Substitutions in a nanobody against an actinomycete ester cyclase

The target was an ester cyclase from Actinomycetes, possibly a single domain of it: MNLLEQKYERWNSRDFEGAAACYTEDGTHHDQTLGLTWTPKEFAEFTKLMFDVIPELRFEIVHSFQTDSYVAGELVMYGRFENDIGDVKATGKPLKVHVATFGEIRDGKIHRMTDYYNKLELTGEA

The starting nanobody, numbered sequentially along the chain rather than by an antibody scheme, was: QVQLVESGGGLVQAEGSLRLSCLVSGDISEYAMYGWYRQAPGKQREFVARINGYGLLSYADSVRGRFTISKDNSKKTLYLQMGSLQPEDTAVYYCRLSSEEFYWGQGTQVTVSS

Predicted complex (target, then binder):
């Protein structure tokens, strides 16, 4: 099981600390679409809040591969907002967000992970 | 280039109040996360409060109910309203922006006397 598969299995099981442990201690997670950066602990805290707002949130890995230095994959995020979060409204529509993700590996862990996706799929305007 | 400048620190008596400001300049993601951190003498820097990119607020347990984070987008200013201040709140307070990278201000000293 590669690092991407390990991380998302832990997230789907709501093991947020275990998912953060897939990163190096000084690692970073980047949302390229929104221009955001987190430490692994901060991203785990954010993801925990998102599971509260989207109780059926889950990720499916469509494709993944790993070399000694890189891990990458294509994911789909599923769910449904049960409550508004900021300016994102709970429309009742199911979410299906296609995500490309790329990670640099250092010492057998994710050192830098970057996500790319279409923001319109997240907001429901696609 | 992104710059953060804190102000509003000072000396205050216990149970008093202060409001910290952080002026933000530069080209910033509209989803950037804004936060306050603090570092007391001899201690590690610790989280105080955050507004994430969706407007959700988070607080450290030690300040919940006493501190309020807010921002004014028209003034490009982040605030920390600190109430019921205690000597253990004495620290250098830092503004942090999480956008495409992490950005830190230089800090402002808050000293709470007994």
């Amino acid at each position: 099981m590669n690092l991407l598969e390990q991380k998302y299995e832990r997230w789907n099981s709501r093991d947020f600390e275990g998912a953060a442990a897939c990163y190096t201690e000084d690692g970073t997670h980047h949302d390229q679409t929104l221009g955001l950066t987190w430490t692994p602990k901060e991203f785990a805290e954010f993801t925990k809040l998102m599971f509260d707002v989207i109780p059926e949130l889950r990720f499916e890995i469509v494709h993944s591969f790993q070399t000694d230095s890189y891990v990458a994959g294509e994911l789909v995020m599923y769910g449904r907002f049960e409550n508004d979060i900021g300016d994102v409204k709970a429309t009742g529509k199911p979410l299906k967000v296609h995500v490309a993700t790329f990670g640099e590996i250092r010492d057998g862990k994710i050192h830098r992970m970057t996500d790319y996706y279409n923001k319109l799929e997240l907001t429901g305007e696609a | 280039q992104v710059q953060l400048v804190e102000s509003g620190g000072g000396l205050v008596q216990a149970e008093g109040s202060l409001r910290l400001s952080c002026l933000v300049s530069g080209d910033i993601s509209e989803y950037a996360m804004y936060g306050w951190y603090r570092q007391a003498p001899g201690k590690q820097r610790e989280f105080v409060a955050r507004i994430n990119g969706y407007g959700l607020l988070s607080y450290a347990d030690s300040v919940r109910g006493r501190f309020t984070i807010s921002k004014d987008n028209s003034k490009k200013t982040l605030y920390l309203q600190m109430g019921s201040l205690q000597p253990e709140d004495t620290a250098v307070y830092y503004c942090r922006l999480s956008s495409e990278e992490f950005y830190w201000g230089q800090g402002t000293q808050v000293t709470v006397s007994s």

All structures and effects on binding below came from structure prediction, not from laboratory measurement.

The first variant changed the nanobody's Glu30 to Tyr, Arg50 to Trp and Phe102 to Leu. Glu30 in CDR1 had no steady partner, Arg50 in CDR2 formed a salt bridge with the target's Glu45, and Phe102 in CDR3 lay against the target's Thr37, Trp38 and Thr39. Predicted binding was diminished relative to the starting design. No reliable complex emerged. Tryptophan cannot supply arginine's charge, but the three effects could not be separated.

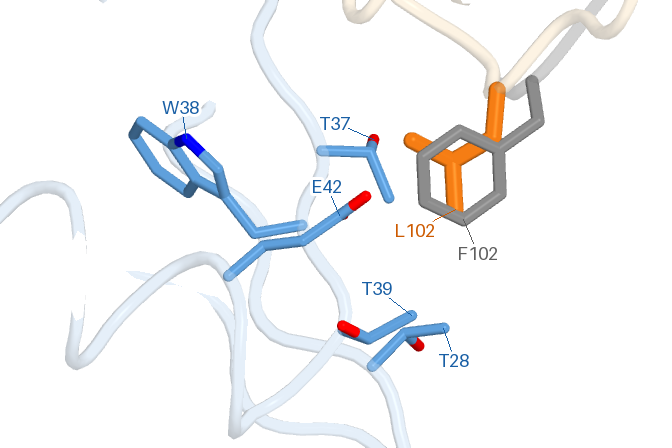
Phe102 to Leu near the target's Thr37, Trp38 and Thr39, with the old side chain gray, the new one orange and target residues blue. The close-ups each come from a single predicted structure, whose polar contacts are dashed; some don't hold up in repeat predictions, and the text doesn't count them.

Next, Tyr31, Arg50 and Tyr54 each went to Ala. Tyr31 in CDR1 touched the target's Leu34 and Leu36 and hydrogen-bonded to its Lys119, Arg50 held the salt bridge, and Tyr54 in CDR2 met the target's Phe46 and Ile85. Weaker binding was computed, with no dependable placement. Removing two rings and a charge probably left too little to grip with.

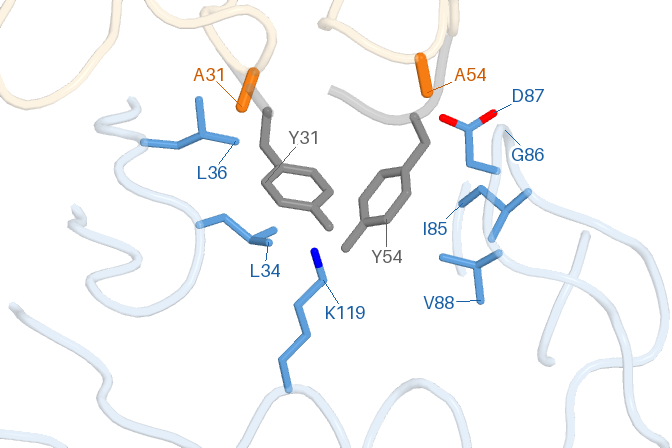
Tyr54 to Ala and Tyr31 to Ala, with the target's Leu34, Leu36, Ile85 and Lys119.

Another variant combined Tyr31 to Val, Tyr54 to His and Leu56 to Met. The tyrosines had the contacts just described, and Leu56 in CDR2 shared the target's Ile85 with Tyr54. Following these substitutions, the target was expected to be bound worse than by the starting design. The arrangement was uncertain, though shorter valine and more polar histidine may have covered these oily surfaces poorly.

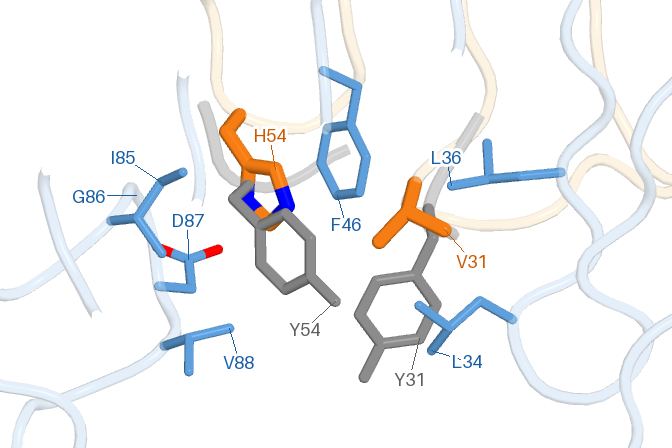
Tyr54 to His and Tyr31 to Val, with the target's Leu34, Leu36, Phe46 and Ile85.

Tyr31 to Phe, Tyr54 to Met and Phe102 to His altered the rings facing the target's Leu34, Phe46 and Trp38, respectively. This variant seemed, in the prediction, to bind less strongly than the starting design. Without a trustworthy complex, no single substitution could be blamed.

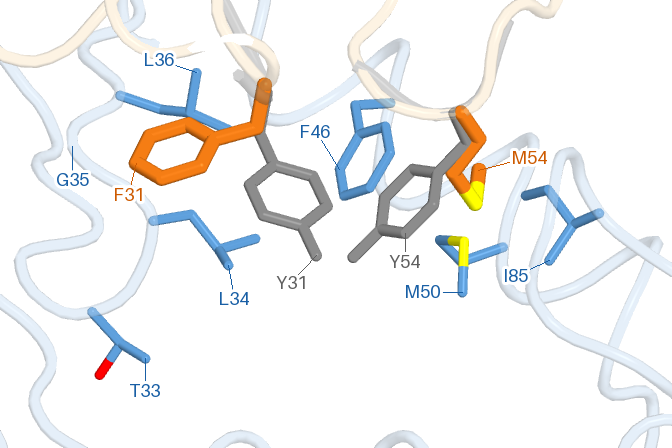
Tyr54 to Met and Tyr31 to Phe, overlaid on the earlier design's pose near the target's Leu34, Leu36, Phe46 and Ile85.

Arg96 to His was tried alone. This CDR3 arginine formed a salt bridge with Glu42 on a target helix. The takeaway was that predicted binding deteriorated. The nanobody found no clear position. Histidine is shorter and mostly uncharged at neutral pH, so the site probably needed arginine's reach, its charge or both.

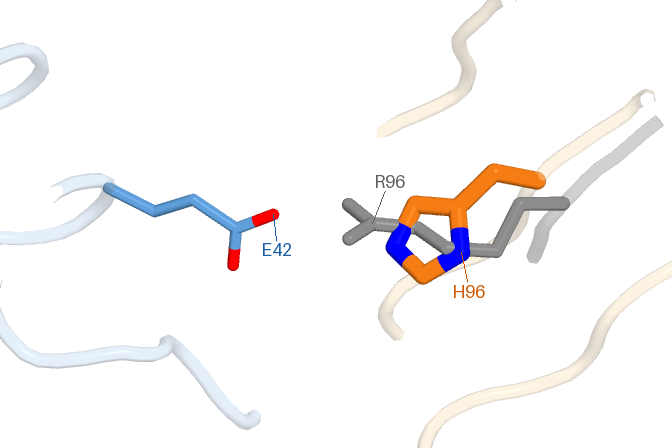
Arg96 to His beside the target's Glu42.

Ser99 to Asp changed a CDR3 residue whose backbone hydrogen-bonded to Thr37 on a target strand. Modelled binding was reduced by it, and the docking became unreliable. A carboxylate so near the strand might have been costly to strip of water, or might have disturbed the backbone pairing.

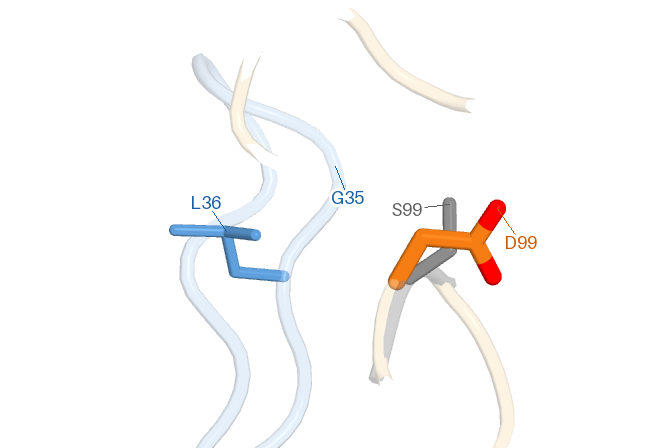
Ser99 to Asp beside the target's Gly35 and Leu36.

Ser29 to Thr came with Tyr31 to Met, both in CDR1. Ser29 touched the target's Gly35 and hydrogen-bonded to its Leu34 backbone, while Tyr31 met the target's Leu34, Leu36 and Lys119. Computed binding was essentially unaltered, and the starting design was retained. Thr29 kept serine's contacts and also bonded to the Gly35 backbone. Met31 covered both leucines but lost Lys119, suggesting that hydrophobic cover sufficed here, unless threonine offset a loss.

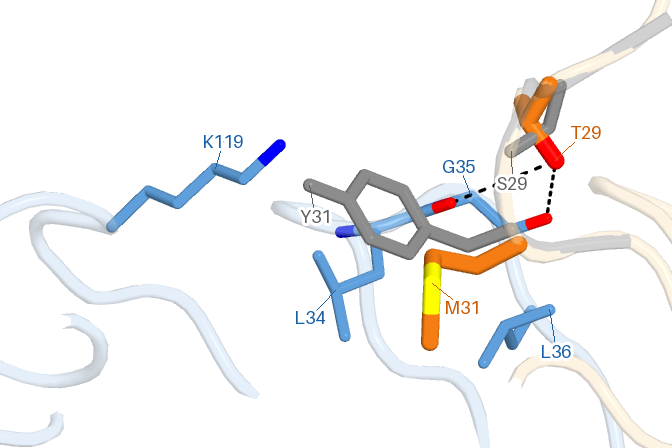
Tyr31 to Met and Ser29 to Thr, with the target's Leu34, Gly35, Leu36 and Lys119.

Arg96 to Ile, Ser98 to Gly and Ser99 to Pro all fell in CDR3. Arg96 paired with the target's Glu42, and both serines hydrogen-bonded to its Thr37. After these substitutions, the target was predicted to be bound less well than by the starting design. No credible complex formed. Any of them could have mattered, since isoleucine lacks the charge, glycine the hydroxyl and proline the backbone NH.

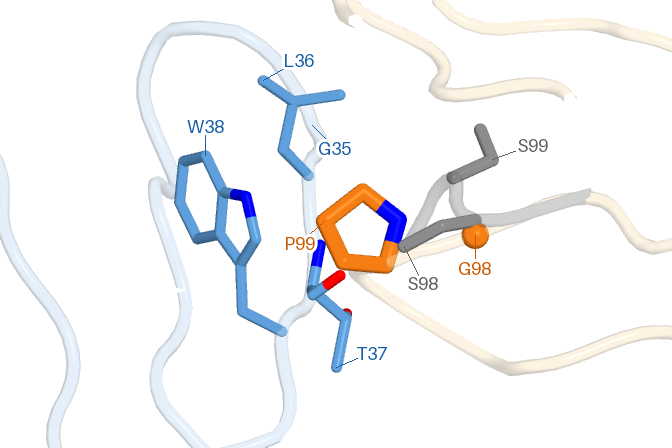
Ser99 to Pro and Ser98 to Gly, overlaid on the earlier design's pose along the target's Gly35 to Trp38.

Ser29 to Gly, Tyr54 to Lys and Phe102 to Tyr changed residues touching the target's Gly35, Ile85 and Trp38, respectively. The variant appeared in the model to bind more weakly than the starting design. Its placement was unresolved. Lysine's charge beside a hydrophobic patch was one plausible cause.

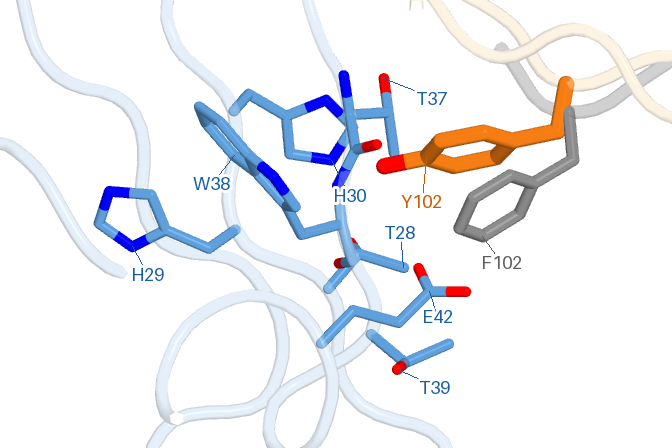
Phe102 to Tyr, overlaid on the earlier design's pose near the target's Thr28, Thr37, Trp38 and Thr39.

Glu100 to Tyr replaced a CDR3 residue that held the target's Gly35 and Thr37 only through its backbone. The upshot was improved predicted binding, and this became the best design so far. Tyr100 kept those bonds, added one from its backbone to the target's His30, and rested against the target's Gln32 and Gly35. The nanobody's Ser99 also paired with the target's Leu36 backbone, and Phe102 reached the target's Thr28. The added surface may have helped, as may the removal of a negative charge facing an acidic target.

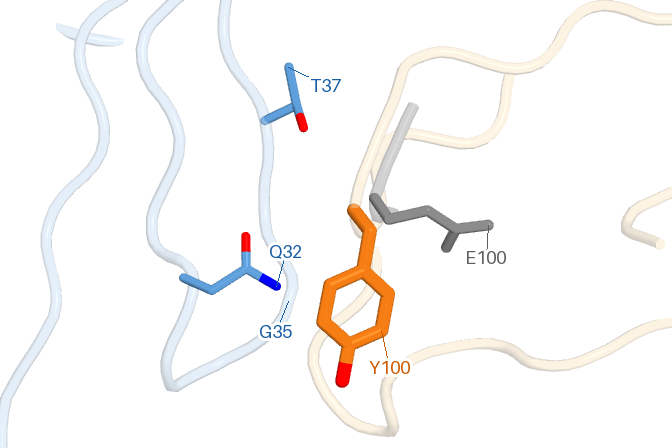
Glu100 to Tyr, with the target's Gln32, Gly35 and Thr37.

With Tyr100 in place, a variant added Asn52 to Tyr, Tyr54 to Phe and Ser99 to Gly. Asn52 in CDR2 had no consistent partner, Tyr54 now touched the target's Ile85 and Val88, and Ser99 bonded along the target's Gly35 to Thr37. Predicted binding was enhanced, and all three were carried forward. Tyr52 lay against the target's Trp38 and Phe46. Phe54 met the target's Phe46 and Ile85 and paired with its Asp87 backbone, while Gly99 kept the backbone bonds to Leu36 and Thr37. In CDR1, Glu30 gained a salt bridge to the target's Lys119 as Tyr31 lost its hydrogen bond there. Fuller aromatic packing was a likely benefit, although no substitution was isolated.

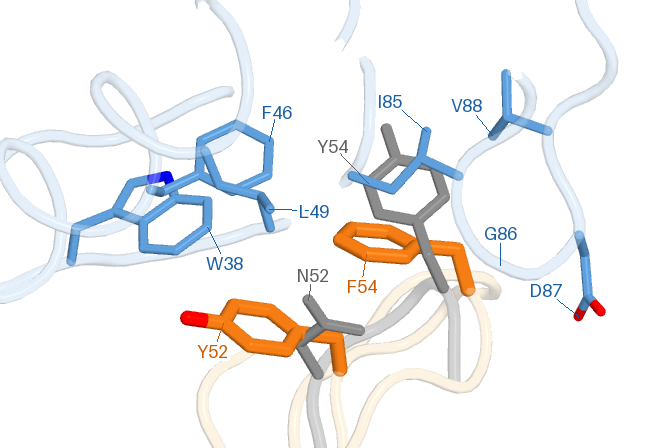
Tyr54 to Phe and Asn52 to Tyr, with the target's Trp38, Phe46, Ile85 and Asp87.

Phe54 to His then changed only the ring lying against the target's Phe46 and Ile85. Weaker binding was computed than for the best design so far. His54 merely grazed the target's Gly86, and the backbone bond to its Asp87 disappeared. A smaller, polar ring apparently did not suit this hydrophobic site.

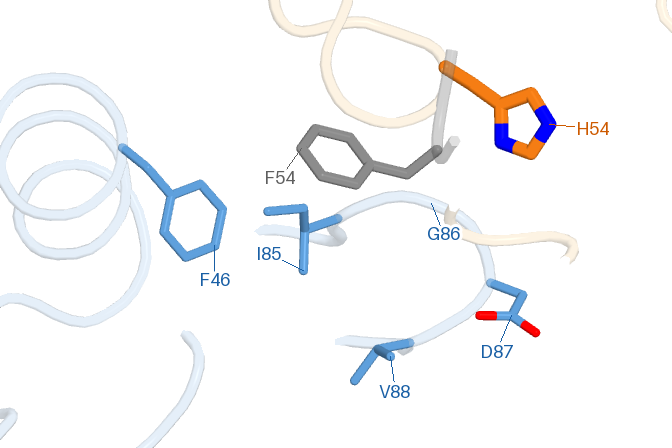
Phe54 to His, with the target's Phe46 and Ile85 to Val88.

Leu56 to Val, Ser98 to Thr and Phe102 to Ile introduced β-branched side chains. Leu56 touched the target's Ile85, Ser98 bonded to its Thr37 backbone, and Phe102 spanned its Thr28 and Thr37 to Thr39. Following these changes, the target was expected to be bound worse than by the best design so far. Val56 still reached Ile85, but Thr98 touched Thr37 without the hydrogen bond, and Ile102 retained only Thr37. A looser hold on the strand was the likely cost.

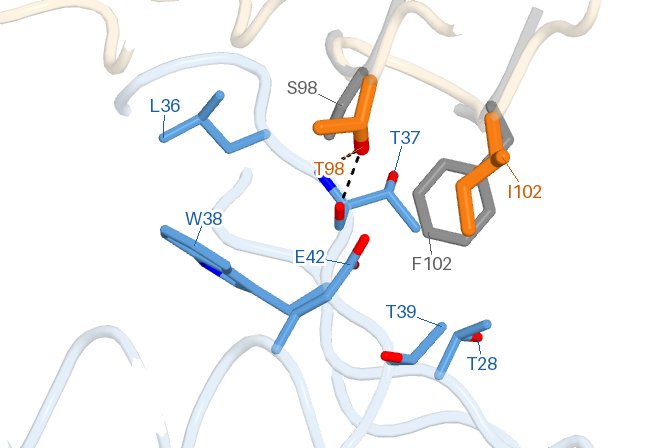
Phe102 to Ile and Ser98 to Thr, with the target's Thr28, Thr37, Trp38 and Thr39.

Ser98 to Asn was paired with Tyr100 to Arg. Ser98 bonded to the target's Thr37 backbone, and Tyr100 leaned on the target's Gln32 and Gly35. In the prediction, the variant seemed to bind more strongly than the best design so far, and it took that place. Asn98 kept the Thr37 bond and added one to the target's Glu42. Arg100 gave up Gln32 but lay against Gly35 and restored a backbone pairing with it that had lapsed. Phe54 shifted from the target's Phe46 toward its Leu34. Asparagine's longer reach or arginine's charge could have helped, though Arg100 formed no salt bridge.

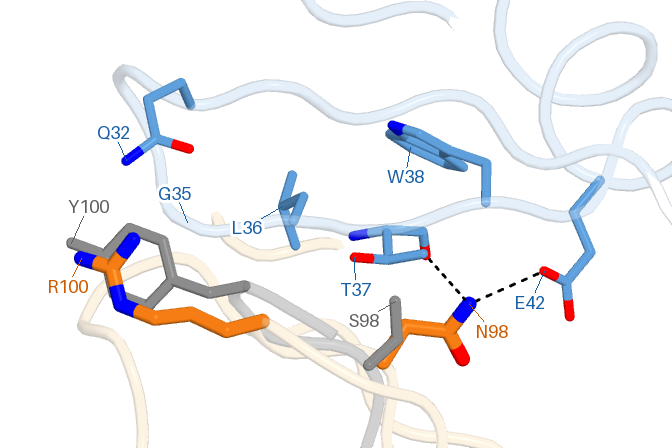
Tyr100 to Arg and Ser98 to Asn, with the target's Gln32, Gly35, Thr37 and Glu42.

Arg50 to Phe and Arg96 to Tyr replaced the salt-bridge partners of the target's Glu45 and Glu42. The takeaway was a sharp deterioration in predicted binding against the best design so far. Phe50 only brushed Glu42, while Tyr96 touched and hydrogen-bonded to it. Neutral contacts apparently could not stand in for the charge pairs along this helix.

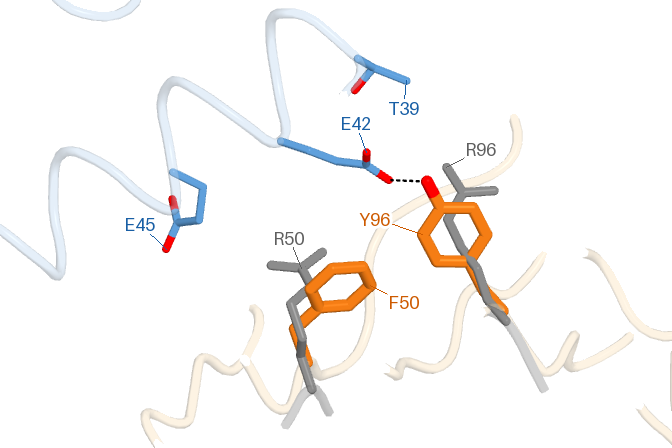
Arg96 to Tyr and Arg50 to Phe, with the target's Thr39, Glu42 and Glu45.

Phe54 to Leu and Gly55 to Asn were examined in CDR2. Phe54 touched the target's Leu34 and Val88 and paired with its Asp87 backbone, while Gly55 skimmed the target's Gly86 and Asp87. Modelled binding fell below that of the best design so far. Leu54 reached only the target's Ile85, and Asn55 had no lasting contact. Leucine may have been too small, or the loop may have needed glycine's flexibility.

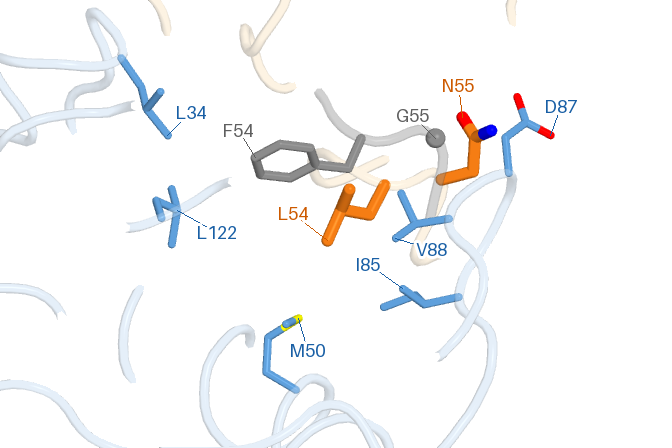
Phe54 to Leu and Gly55 to Asn, with the target's Leu34, Ile85, Asp87 and Val88.

Tyr31 to Phe, Asn98 to Pro and Phe102 to Tyr came together. Tyr31 touched the target's Leu34 and Lys119, Asn98 bonded to its Thr37 and Glu42, and Phe102 covered its Thr28 and Thr37 to Thr39. Computed binding was far weaker than for the best design so far, and no convincing complex remained. Proline could not make asparagine's bonds and might have bent CDR3, but the ring changes, both seen in earlier weaker variants, could also have contributed.

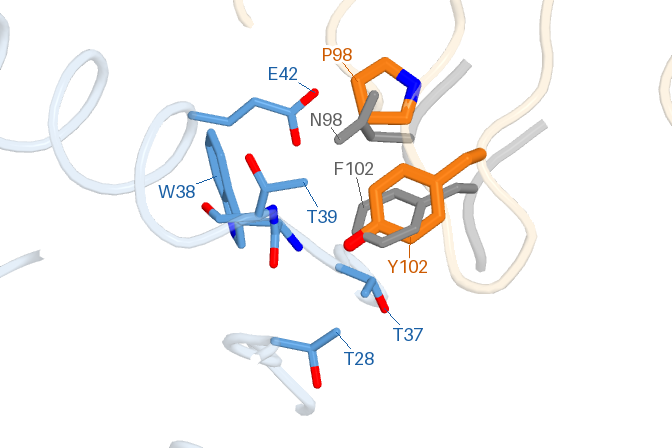
Phe102 to Tyr and Asn98 to Pro, with the target's Thr28, Thr37, Trp38 and Glu42.

Another variant carried Ser29 to Ile, Met33 to Leu and Leu56 to Phe. Ser29 bonded to the target's Gly35 backbone, Met33 in CDR1 touched the target's Trp38, and Leu56 met the target's Leu49 and Gly86. After these substitutions, the target was predicted to be bound less well than by the best design so far. Leu33 added the target's Leu36 and Glu42, and Phe56 spread over its Phe46, Leu49, Met50 and Val53. However, Ile29 lost contact, Phe54 lost the target's Leu34 and Asp87, and the nanobody's Glu30 approached the like-charged Asp87. The extra packing seemed to come at the expense of the surrounding fit.

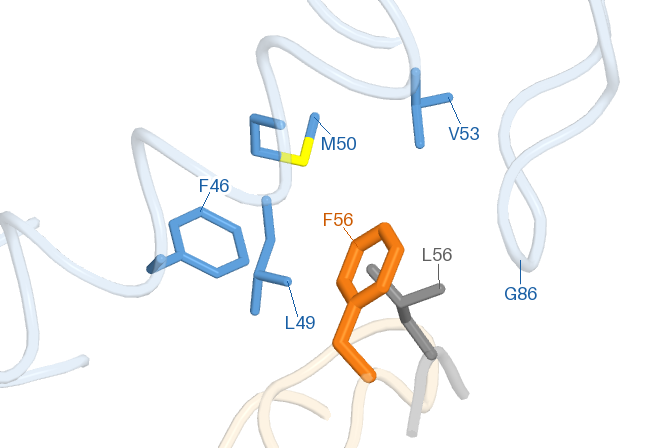
Leu56 to Phe, with the target's Phe46, Leu49, Met50 and Val53.

Phe102 to Lys replaced the ring covering the target's Thr28 and Thr37 to Thr39. This variant appeared in the model to bind far less strongly than the best design so far. Lys102 formed a salt bridge with the target's Glu42, but the ring's packing vanished, as did the framework Tyr37 hydrogen bond to Glu42 and the Ser29 contacts with the target's Gly35. Another charge at an already partnered glutamate was probably poor compensation.

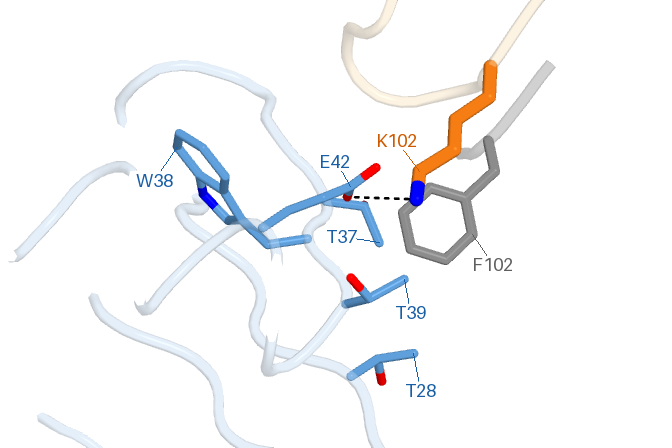
Phe102 to Lys, with the target's Thr28, Thr37, Trp38, Thr39 and Glu42.

The best design overall carried Asn52 to Tyr, Tyr54 to Phe, Ser98 to Asn, Ser99 to Gly and Glu100 to Arg, the last by way of tyrosine. It was predicted to bind far better than the starting design, with a confidently modelled interface. Its sequence was: QVQLVESGGGLVQAEGSLRLSCLVSGDISEYAMYGWYRQAPGKQREFVARIYGFGLLSYADSVRGRFTISKDNSKKTLYLQMGSLQPEDTAVYYCRLNGREFYWGQGTQVTVSS

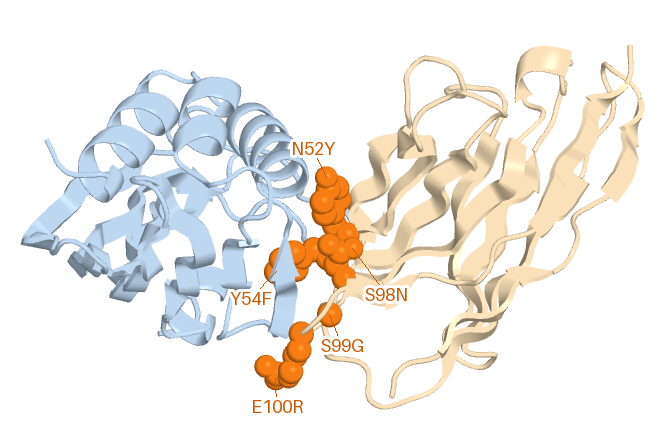
The whole final complex, with the target pale blue, the nanobody pale orange and side chains differing from the start as orange spheres.

The predictions favored a binder that paired its CDR3 backbone with the target's Gly35 to Thr37 strand. That suited a small, neutral residue at nanobody position 99, a hydrogen-bonding side chain such as Asn at 98, and Arg or Tyr rather than Glu at 100. The target's Glu42 and Glu45 were best met by Arg96 and Arg50, with the nanobody's Tyr37 and Asn98 also bonding to Glu42.

Around this polar core, the predictions favored hydrophobic cover from Phe102 over the target's Thr28 and Thr37 to Thr39, Tyr52 against its Trp38, Phe46 and Leu49, and Phe54 by its Leu34 and Val88, supported by Met33 and Leu56. In CDR1, a small hydroxyl at 29 and Tyr or Met at 31 were acceptable. The predictions disfavored losing the two arginine salt bridges, Asp at 99, His at 54 and Lys at 102. Prolines along the strand pairing and extra bulk at 56 were also suspect, though they were tried only alongside other substitutions.